User: What surface of the target does this minibinder cover? The target is an RNA polymerase sigma-70 region 4 domain-containing protein from Apilactobacillus kunkeei.

Target sequence: MMSYTVEVDKTNWTRQRIRNAFLNWHRLEETVWTFNYATANELTKGQYQHAKSFFYRLSKLSESQLNLVSYLYYYSLPSEKPTVKDAAKHFGIKESKIKSNLDTIYFVLRSPCLEPSYQLAAEK

Starting binder, 75 residues: GRLEAIEALKELLREAFGDADPVAGFAEARISAAATREQVLEIFELIEFIVIFHRPGRPDLRAKLRRLREEYEAD

Predicted starting complex, target first:
Amino acid sequence: MMSYTVEVDKTNWTRQRIRNAFLNWHRLEETVWTFNYATANELTKGQYQHAKSFFYRLSKLSESQLNLVSYLYYYSLPSEKPTVKDAAKHFGIKESKIKSNLDTIYFVLRSPCLEPSYQLAAEK
Amino acid sequence: GRLEAIEALKELLREAFGDADPVAGFAEARISAAATREQVLEIFELIEFIVIFHRPGRPDLRAKLRRLREEYEAD
């Protein structure tokens, strides 16, 4: 049963598409919260589906993984975007470890969470 | 019911983010416009996501959200 939402985009995302989502995190967040079922059309439904899918992918990250990408992409000032070196200093770990963690994160984000928490109550 | 759940969610957002956060402002508008049970349940899921993303060190907020959702589902 479709519970009550536009179906989440379940396709595998490329690394570039995930990177673009990170760079547009604030806009995707705004898209989710300004979505209006009463005025939606195919374009805005697609934008909402895409934005929701990003958050369903982020929900698979551990707290430390989320802290890393939030530092790099969400809380950064546009004029002062942090580098891997900045992240290494901020978190107190080697640059090579930051890079390895990012590779793992990109792999995890290829697909969304298949079992959102709210669907457990609806299965019966 | 629905109006009670809406008011509780708005209060939780103000506790989590304060009154002046623009994303919280958009979320309050979306919550106020929820017209169906399914829309309210979707909002519970979405608010859990933003609390996880922006307040990961606040498991108490996640527990409060779960209680509010369970109360709403029991109605």

Reply: It covers a largely helical surface rich in aromatic side chains, including the target's Trp33, Tyr37, Tyr48, Phe55 and Tyr56, mainly with its second and third helices. All structures and outcomes here are computed predictions, untested by experiment. Each variant is built on and compared with the baseline, the best binder so far.

User: What happens with glutamine in place of Leu46?

Reply: Leu46, on the binder's third helix, rests against target Val32 and Trp33. The modelled interface deteriorates sharply. No reliable pose emerges, perhaps because a long polar side chain fits poorly beside these hydrophobic residues.

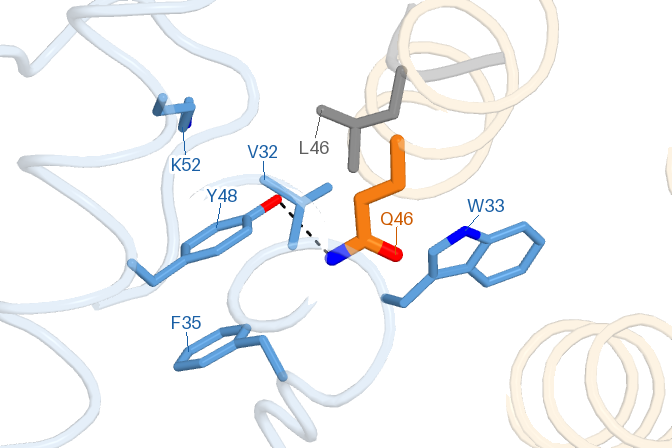
Glutamine (orange) in place of Leu46 (gray), with target Val32, Trp33 and Lys52 in blue. Dashes in these pictures mark polar contacts in a single prediction; only those that persist from model to model count as bonds in the text.

User: And tyrosine in place of Glu42?

Reply: Glu42, on the same helix, touches target Thr5, hydrogen-bonds to Tyr37 and Tyr48, and forms a salt bridge with Lys52. The edit is predicted to be very harmful. The binder's placement becomes uncertain, plausibly because tyrosine cannot supply the negative charge.

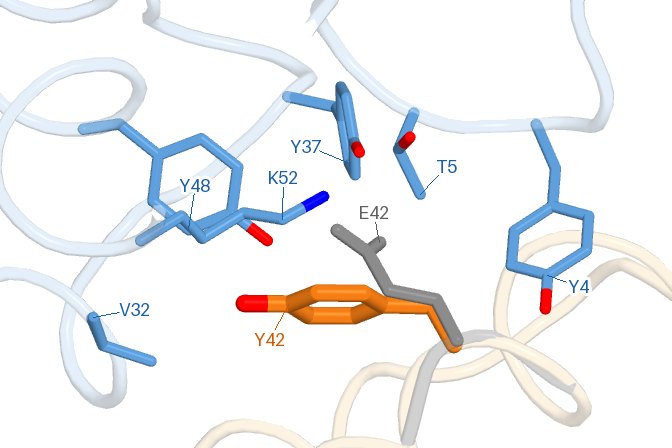
Tyrosine in place of Glu42, overlaid on the baseline pose near target Tyr37, Tyr48 and Lys52.

User: What about methionine in place of Glu42?

Reply: It replaces the same hydrogen-bonding carboxylate, and the modelled interface deteriorates badly, with no dependable pose. Methionine has similar reach and flexibility, which suggests that filling the space is insufficient.

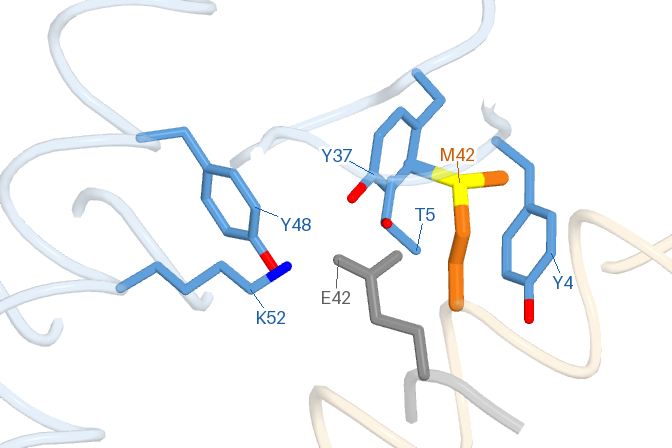
Methionine in place of Glu42, with target Tyr37, Tyr48 and Lys52.

User: And tryptophan in place of Glu42?

Reply: Exchanging the partner of target Lys52 for an indole ring is predicted to be very harmful too. No settled pose results. Tryptophan can donate a hydrogen bond, but this site probably needs a charged acceptor.

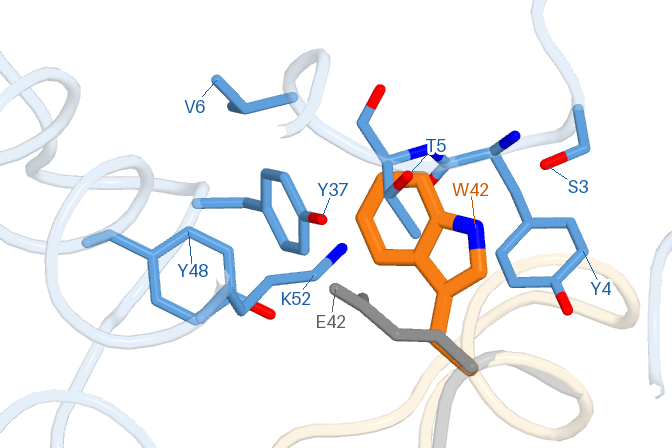
Tryptophan in place of Glu42, overlaid on the baseline pose near target Thr5, Tyr37 and Lys52.

User: How does aspartate in place of Ala27 fare?

Reply: Ala27, on the second helix, touches target Trp33. The edit is predicted to be harmless, but brings no gain and is not kept. Asp27 has no lasting contact, and the binder shifts so that its Val23 meets that tryptophan, which may compensate.

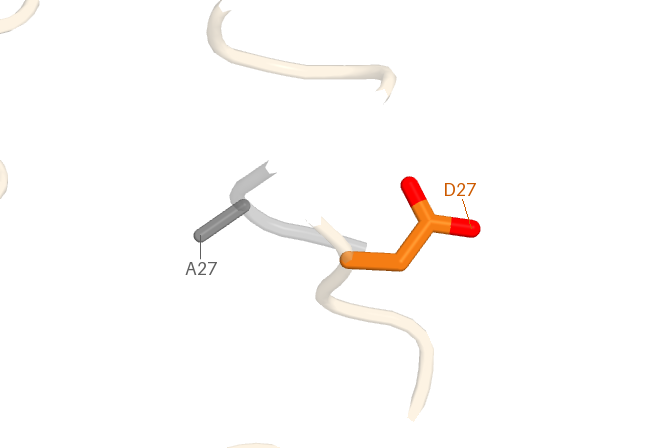
Aspartate in place of Ala27, with the old binder overlaid on the new pose.

User: What about glycine in place of Glu42, with valine in place of Ile47?

Reply: Glu42 holds the polar network around target Lys52, while binder Ile47 leans on target Trp33. The modelled interface deteriorates greatly, leaving no trustworthy pose. Losing the glutamate could account for this, given the other variants there, so valine's effect is unknown.

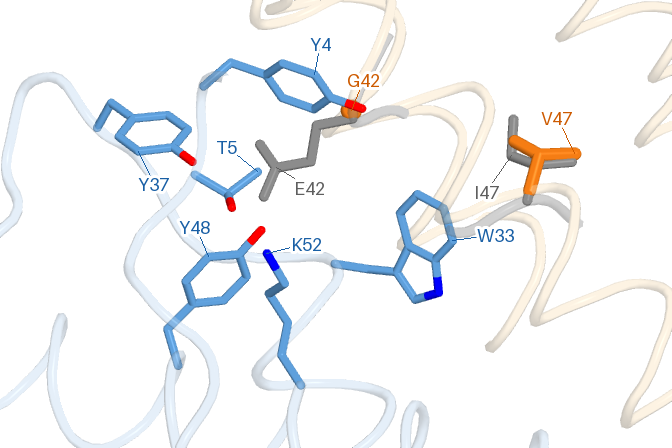
Glycine in place of Glu42 and valine in place of Ile47, overlaid on the baseline pose near target Trp33 and Lys52.

User: And glutamine in place of Glu48, with valine in place of Phe53?

Reply: Both sit on the third helix, where Glu48 hydrogen-bonds to target Ser117 and Phe53 contacts target Leu58 and Leu66. The modelled interface improves, and this becomes the baseline. Gln48 lies against target Ser117 and Tyr118, while Val53 keeps both leucines and adds target Trp25. A smaller hydrophobic group may seat the helix better, though neither edit can be credited alone.

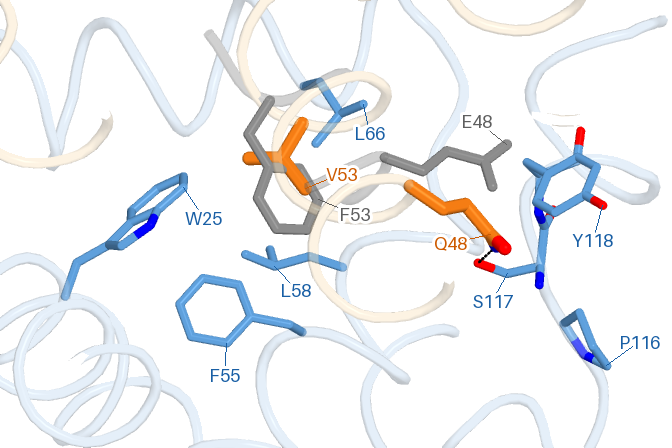
Valine in place of Phe53 and glutamine in place of Glu48, with target Trp25, Leu58, Leu66 and Ser117.

User: What does lysine in place of Val53 do?

Reply: Val53 sits among target Trp25, Leu58 and Leu66. Lysine is predicted to be harmful. It keeps Trp25 and Leu66 but loses Leu58, and its charge is probably costly to bury in this hydrophobic patch.

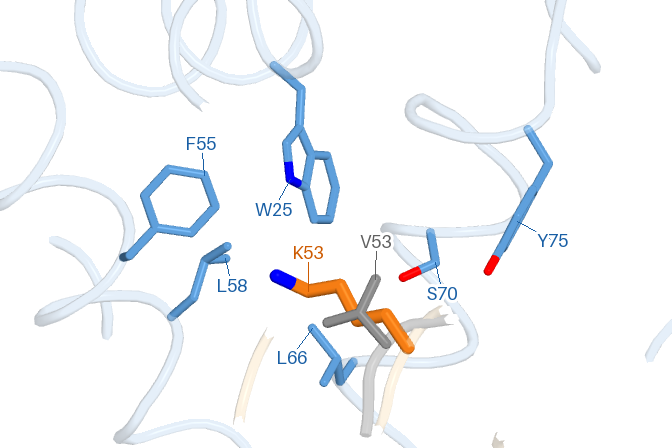
Lysine in place of Val53, with the old binder overlaid on the new pose near target Trp25, Leu58 and Leu66.

User: How about tyrosine in place of Leu46 and tyrosine in place of Arg66?

Reply: Leu46 now touches target Val32, Trp33 and Lys52, while Arg66, on the fourth helix, grazes target Tyr118 and Glu123. With both edits, the modelled interface deteriorates. Tyr46 reaches more aromatic residues and hydrogen-bonds to target Tyr48, and Tyr66 meets target Tyr118, but binder Phe26 and Arg30 lose contacts. Bulk at position 46 may disturb the second helix's fit, although the edits are not separated.

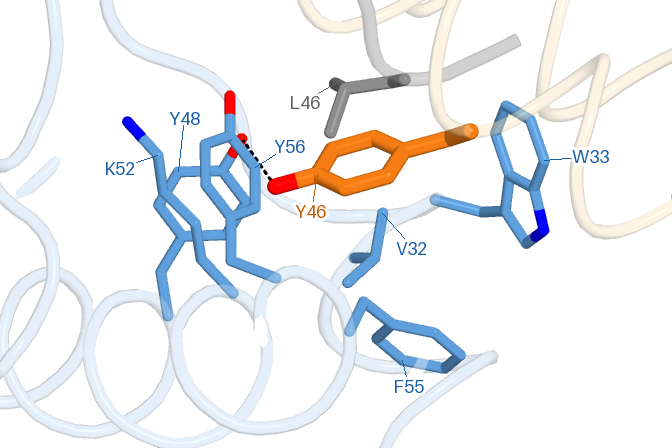
Tyrosine in place of Leu46, with target Val32, Trp33, Tyr48 and Phe55.

User: And glutamine in place of Thr36, with valine in place of Arg62?

Reply: Thr36, in a loop, touches target Ser3, and Arg62, on the fourth helix, hydrogen-bonds to the backbone of target Ala122. The modelled interface holds steady, so the baseline stays. Gln36 meets target Tyr4 and Val62 meets target Tyr118, apparently an even trade of peripheral contacts.

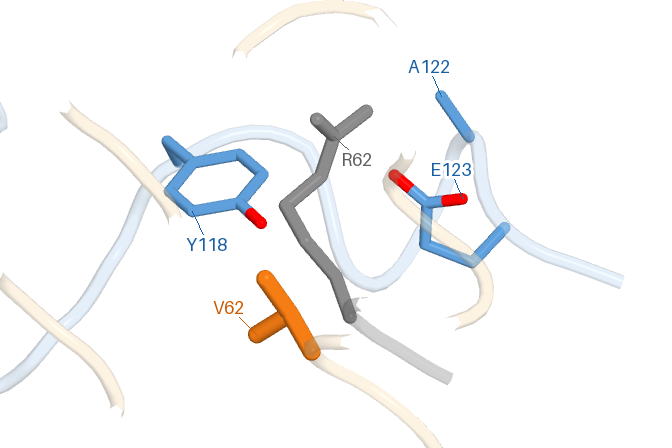
Valine in place of Arg62, with target Tyr118, Ala122 and Glu123.

User: What happens with tryptophan in place of Arg30?

Reply: Arg30, on the second helix, lies against target Trp33 and hydrogen-bonds to target Tyr48 and the Val32 backbone. The edit is predicted to be harmful. Trp30 keeps only the Trp33 contact, suggesting that ring packing cannot replace those bonds.

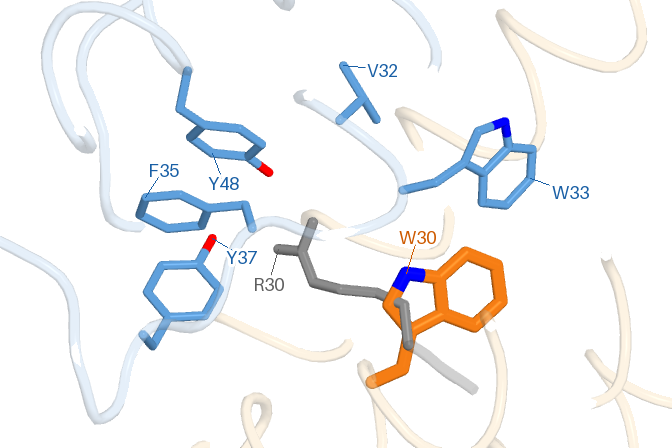
Tryptophan in place of Arg30, with target Val32, Trp33 and Tyr48.

User: And leucine in place of Phe49?

Reply: Phe49, on the third helix, contacts target Tyr56 and Ser59. Leucine is predicted to be helpful and is carried forward. It touches target Phe55, Tyr56 and Pro116, so a compact branched group may fit between them better than a rigid ring.

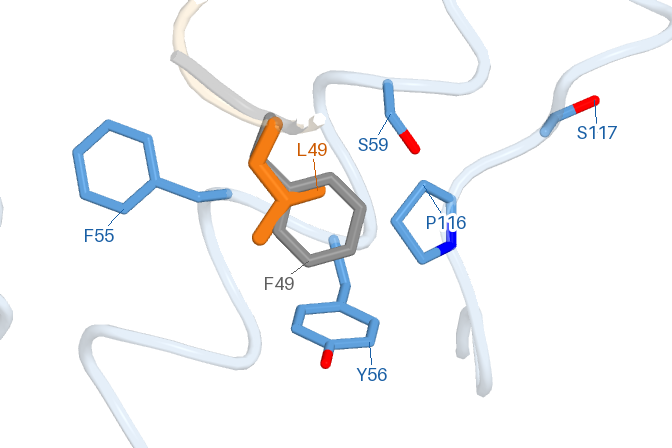
Leucine in place of Phe49, with target Phe55, Tyr56 and Pro116.

User: What about leucine in place of Phe26?

Reply: Phe26, on the second helix, spans target Glu30, Trp33 and Thr34. The edit is predicted to be harmless, and the baseline stands. Leu26 retains only Trp33, but the pose shifts and binder Leu13 also reaches that ring, possibly offsetting the losses.

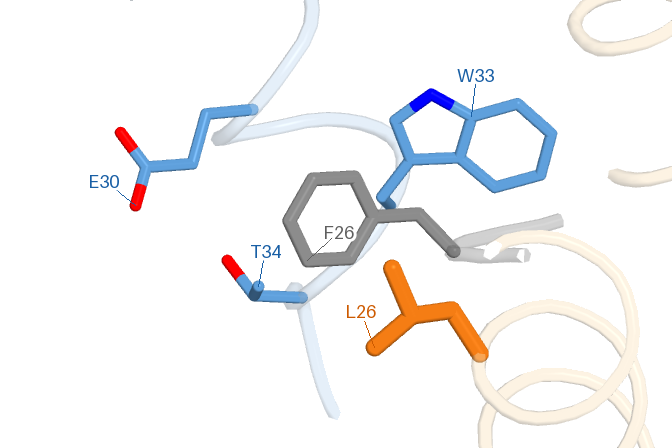
Leucine in place of Phe26, with target Glu30, Trp33 and Thr34.

User: How does leucine in place of Glu45 fare?

Reply: Glu45, on the third helix, touches target Tyr56 and Pro116 and hydrogen-bonds to the tyrosine. Here the modelled interface deteriorates severely. Leucine keeps both neighbours without the hydrogen bond, so polarity or charge seems to matter.

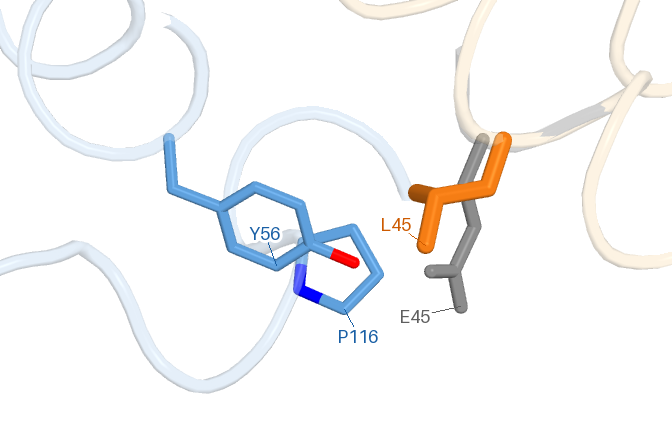
Leucine in place of Glu45, with target Tyr56 and Pro116.

User: And aspartate in place of Arg30, with arginine in place of Pro56?

Reply: Arg30 bonds to target Val32 and Tyr48, while Pro56, in a loop, rests on target Glu63 and Leu66. The pair is predicted to be very harmful. In a shifted pose, Asp30 only brushes target Trp33, while Arg56 touches target Glu63 and hydrogen-bonds to Asn67. Short, acidic aspartate cannot donate arginine's bonds, a likely cause, though losing proline may contribute.

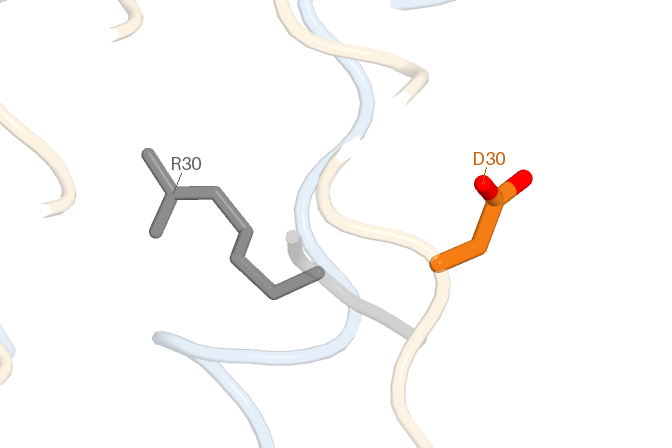
Aspartate in place of Arg30, with the old binder overlaid on the new pose.

User: What about leucine in place of Phe26 together with glutamate in place of Gln48?

Reply: Phe26 covers target Glu30, Trp33 and Thr34, and Gln48 touches target Tyr118. The modelled interface improves, and both edits enter the baseline. Leu26 contacts target Trp33, while the restored Glu48 has no stable partner. Since leucine alone is neutral, glutamate appears to make the difference in this setting, but the contacts do not explain why.

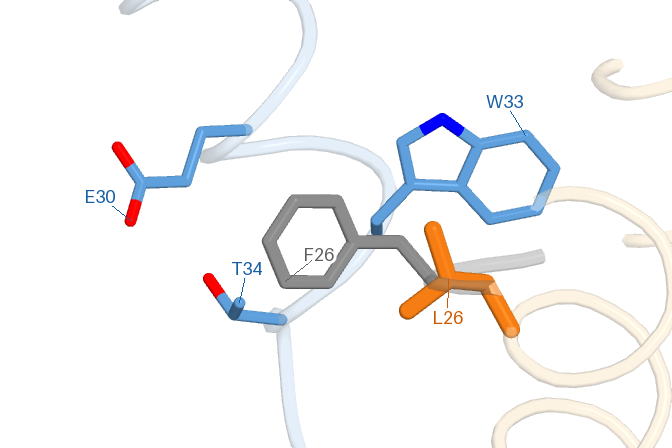
Leucine in place of Phe26, beside target Glu30, Trp33 and Thr34.

User: And tyrosine in place of Arg30?

Reply: Arg30 still bonds to target Tyr48 and the Val32 backbone, beside Trp33. With tyrosine, the modelled interface deteriorates. Only the Trp33 contact remains, probably because a single hydroxyl cannot reproduce arginine's spread of hydrogen-bond donors.

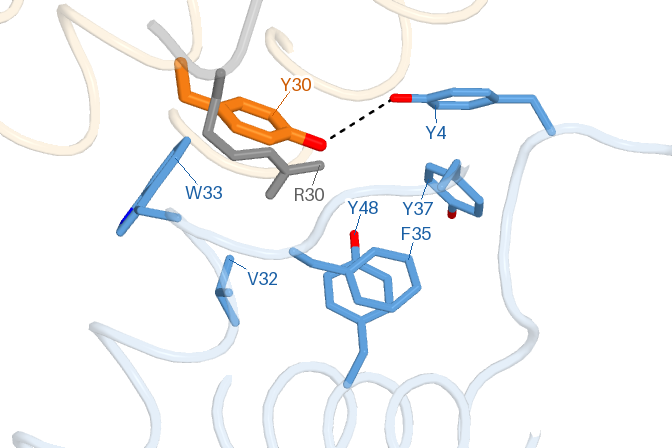
Tyrosine in place of Arg30, with target Val32, Trp33 and Tyr48.

User: What does threonine in place of Leu46 do?

Reply: In this baseline, Leu46 contacts target Val32 and Lys52. Threonine is predicted to be helpful and is kept. It touches only Lys52, but binder Leu13 gains target Trp33, binder Ile43 gains target Tyr37, and binder Gln39 bonds to the backbone of target Tyr4. A short side chain may let its neighbours settle closer, which would also fit the poorer results with the longer glutamine and tyrosine on earlier baselines.

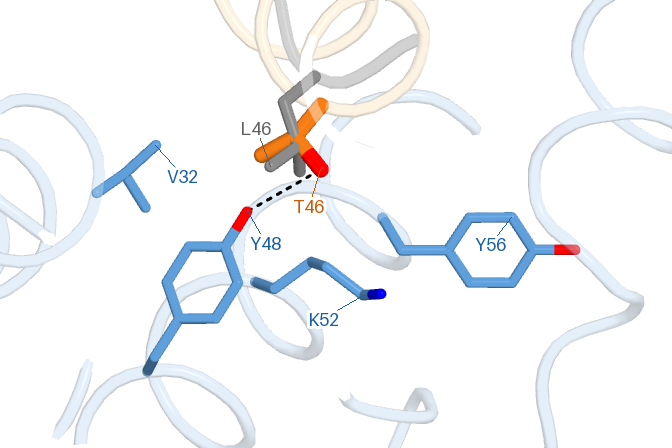
Threonine in place of Leu46, with target Val32, Tyr48 and Lys52.

User: How about phenylalanine in place of Arg30, with arginine in place of Glu45?

Reply: Arg30 now hydrogen-bonds to target Tyr48 and the backbones of Val32 and Phe35, and Glu45 touches target Ser117. The modelled interface deteriorates sharply. The binder shifts, with Phe30 against target Trp33, Thr34 and Tyr37, and Arg45 lacking a steady partner. Lost hydrogen bonds and the reversed charge may both contribute.

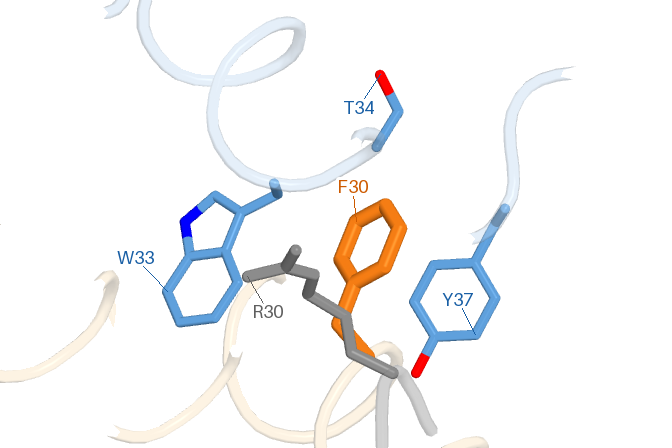
Phenylalanine in place of Arg30, with the old binder overlaid on the new pose near target Trp33, Thr34 and Tyr37.

User: Which design is best overall?

Reply: The one carrying Leu26, Thr46, Leu49 and Val53, with position 48 back at its original glutamate. Its modelled interface is confidently placed and improves greatly on the start.

Its sequence is: GRLEAIEALKELLREAFGDADPVAGLAEARISAAATREQVLEIFETIELIVIVHRPGRPDLRAKLRRLREEYEAD

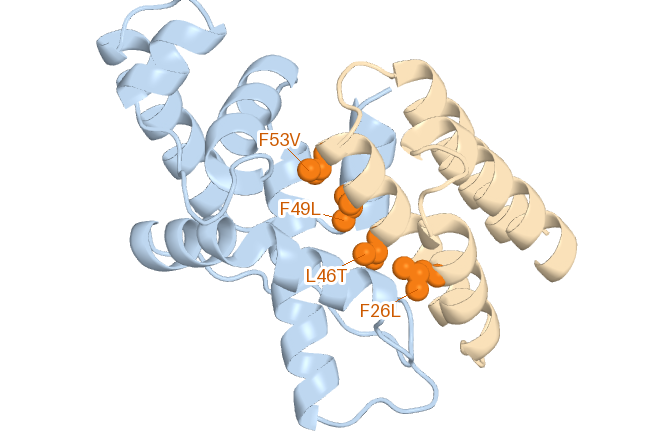
The final complex, with the target pale blue, the binder pale orange and side chains that differ from the start as orange spheres.

User: What does this target want from a binder?

Reply: The predictions favor two charged anchors on the binder. Glu42 engages target Tyr37, Tyr48 and Lys52, while Arg30 bonds to target Tyr48 and the nearby backbone. They also favor keeping binder Glu45, although its partners vary between models.

Around these, they favor compact side chains: leucine at binder position 49 against target Phe55 and Tyr56, valine at 53 among target Trp25, Leu58 and Leu66, and threonine at 46 beside target Lys52. Target Trp33 is covered by an aliphatic cluster, the binder's Leu13, Val23, Leu26, Ile47 and Ile50.

The predictions argue against uncharged replacements for Glu42, aromatic rings at position 30, leucine at 45, long side chains at 46 and lysine at 53. Overall, they favor keeping the polar anchors intact and using modest side chains that let the surrounding helices fit.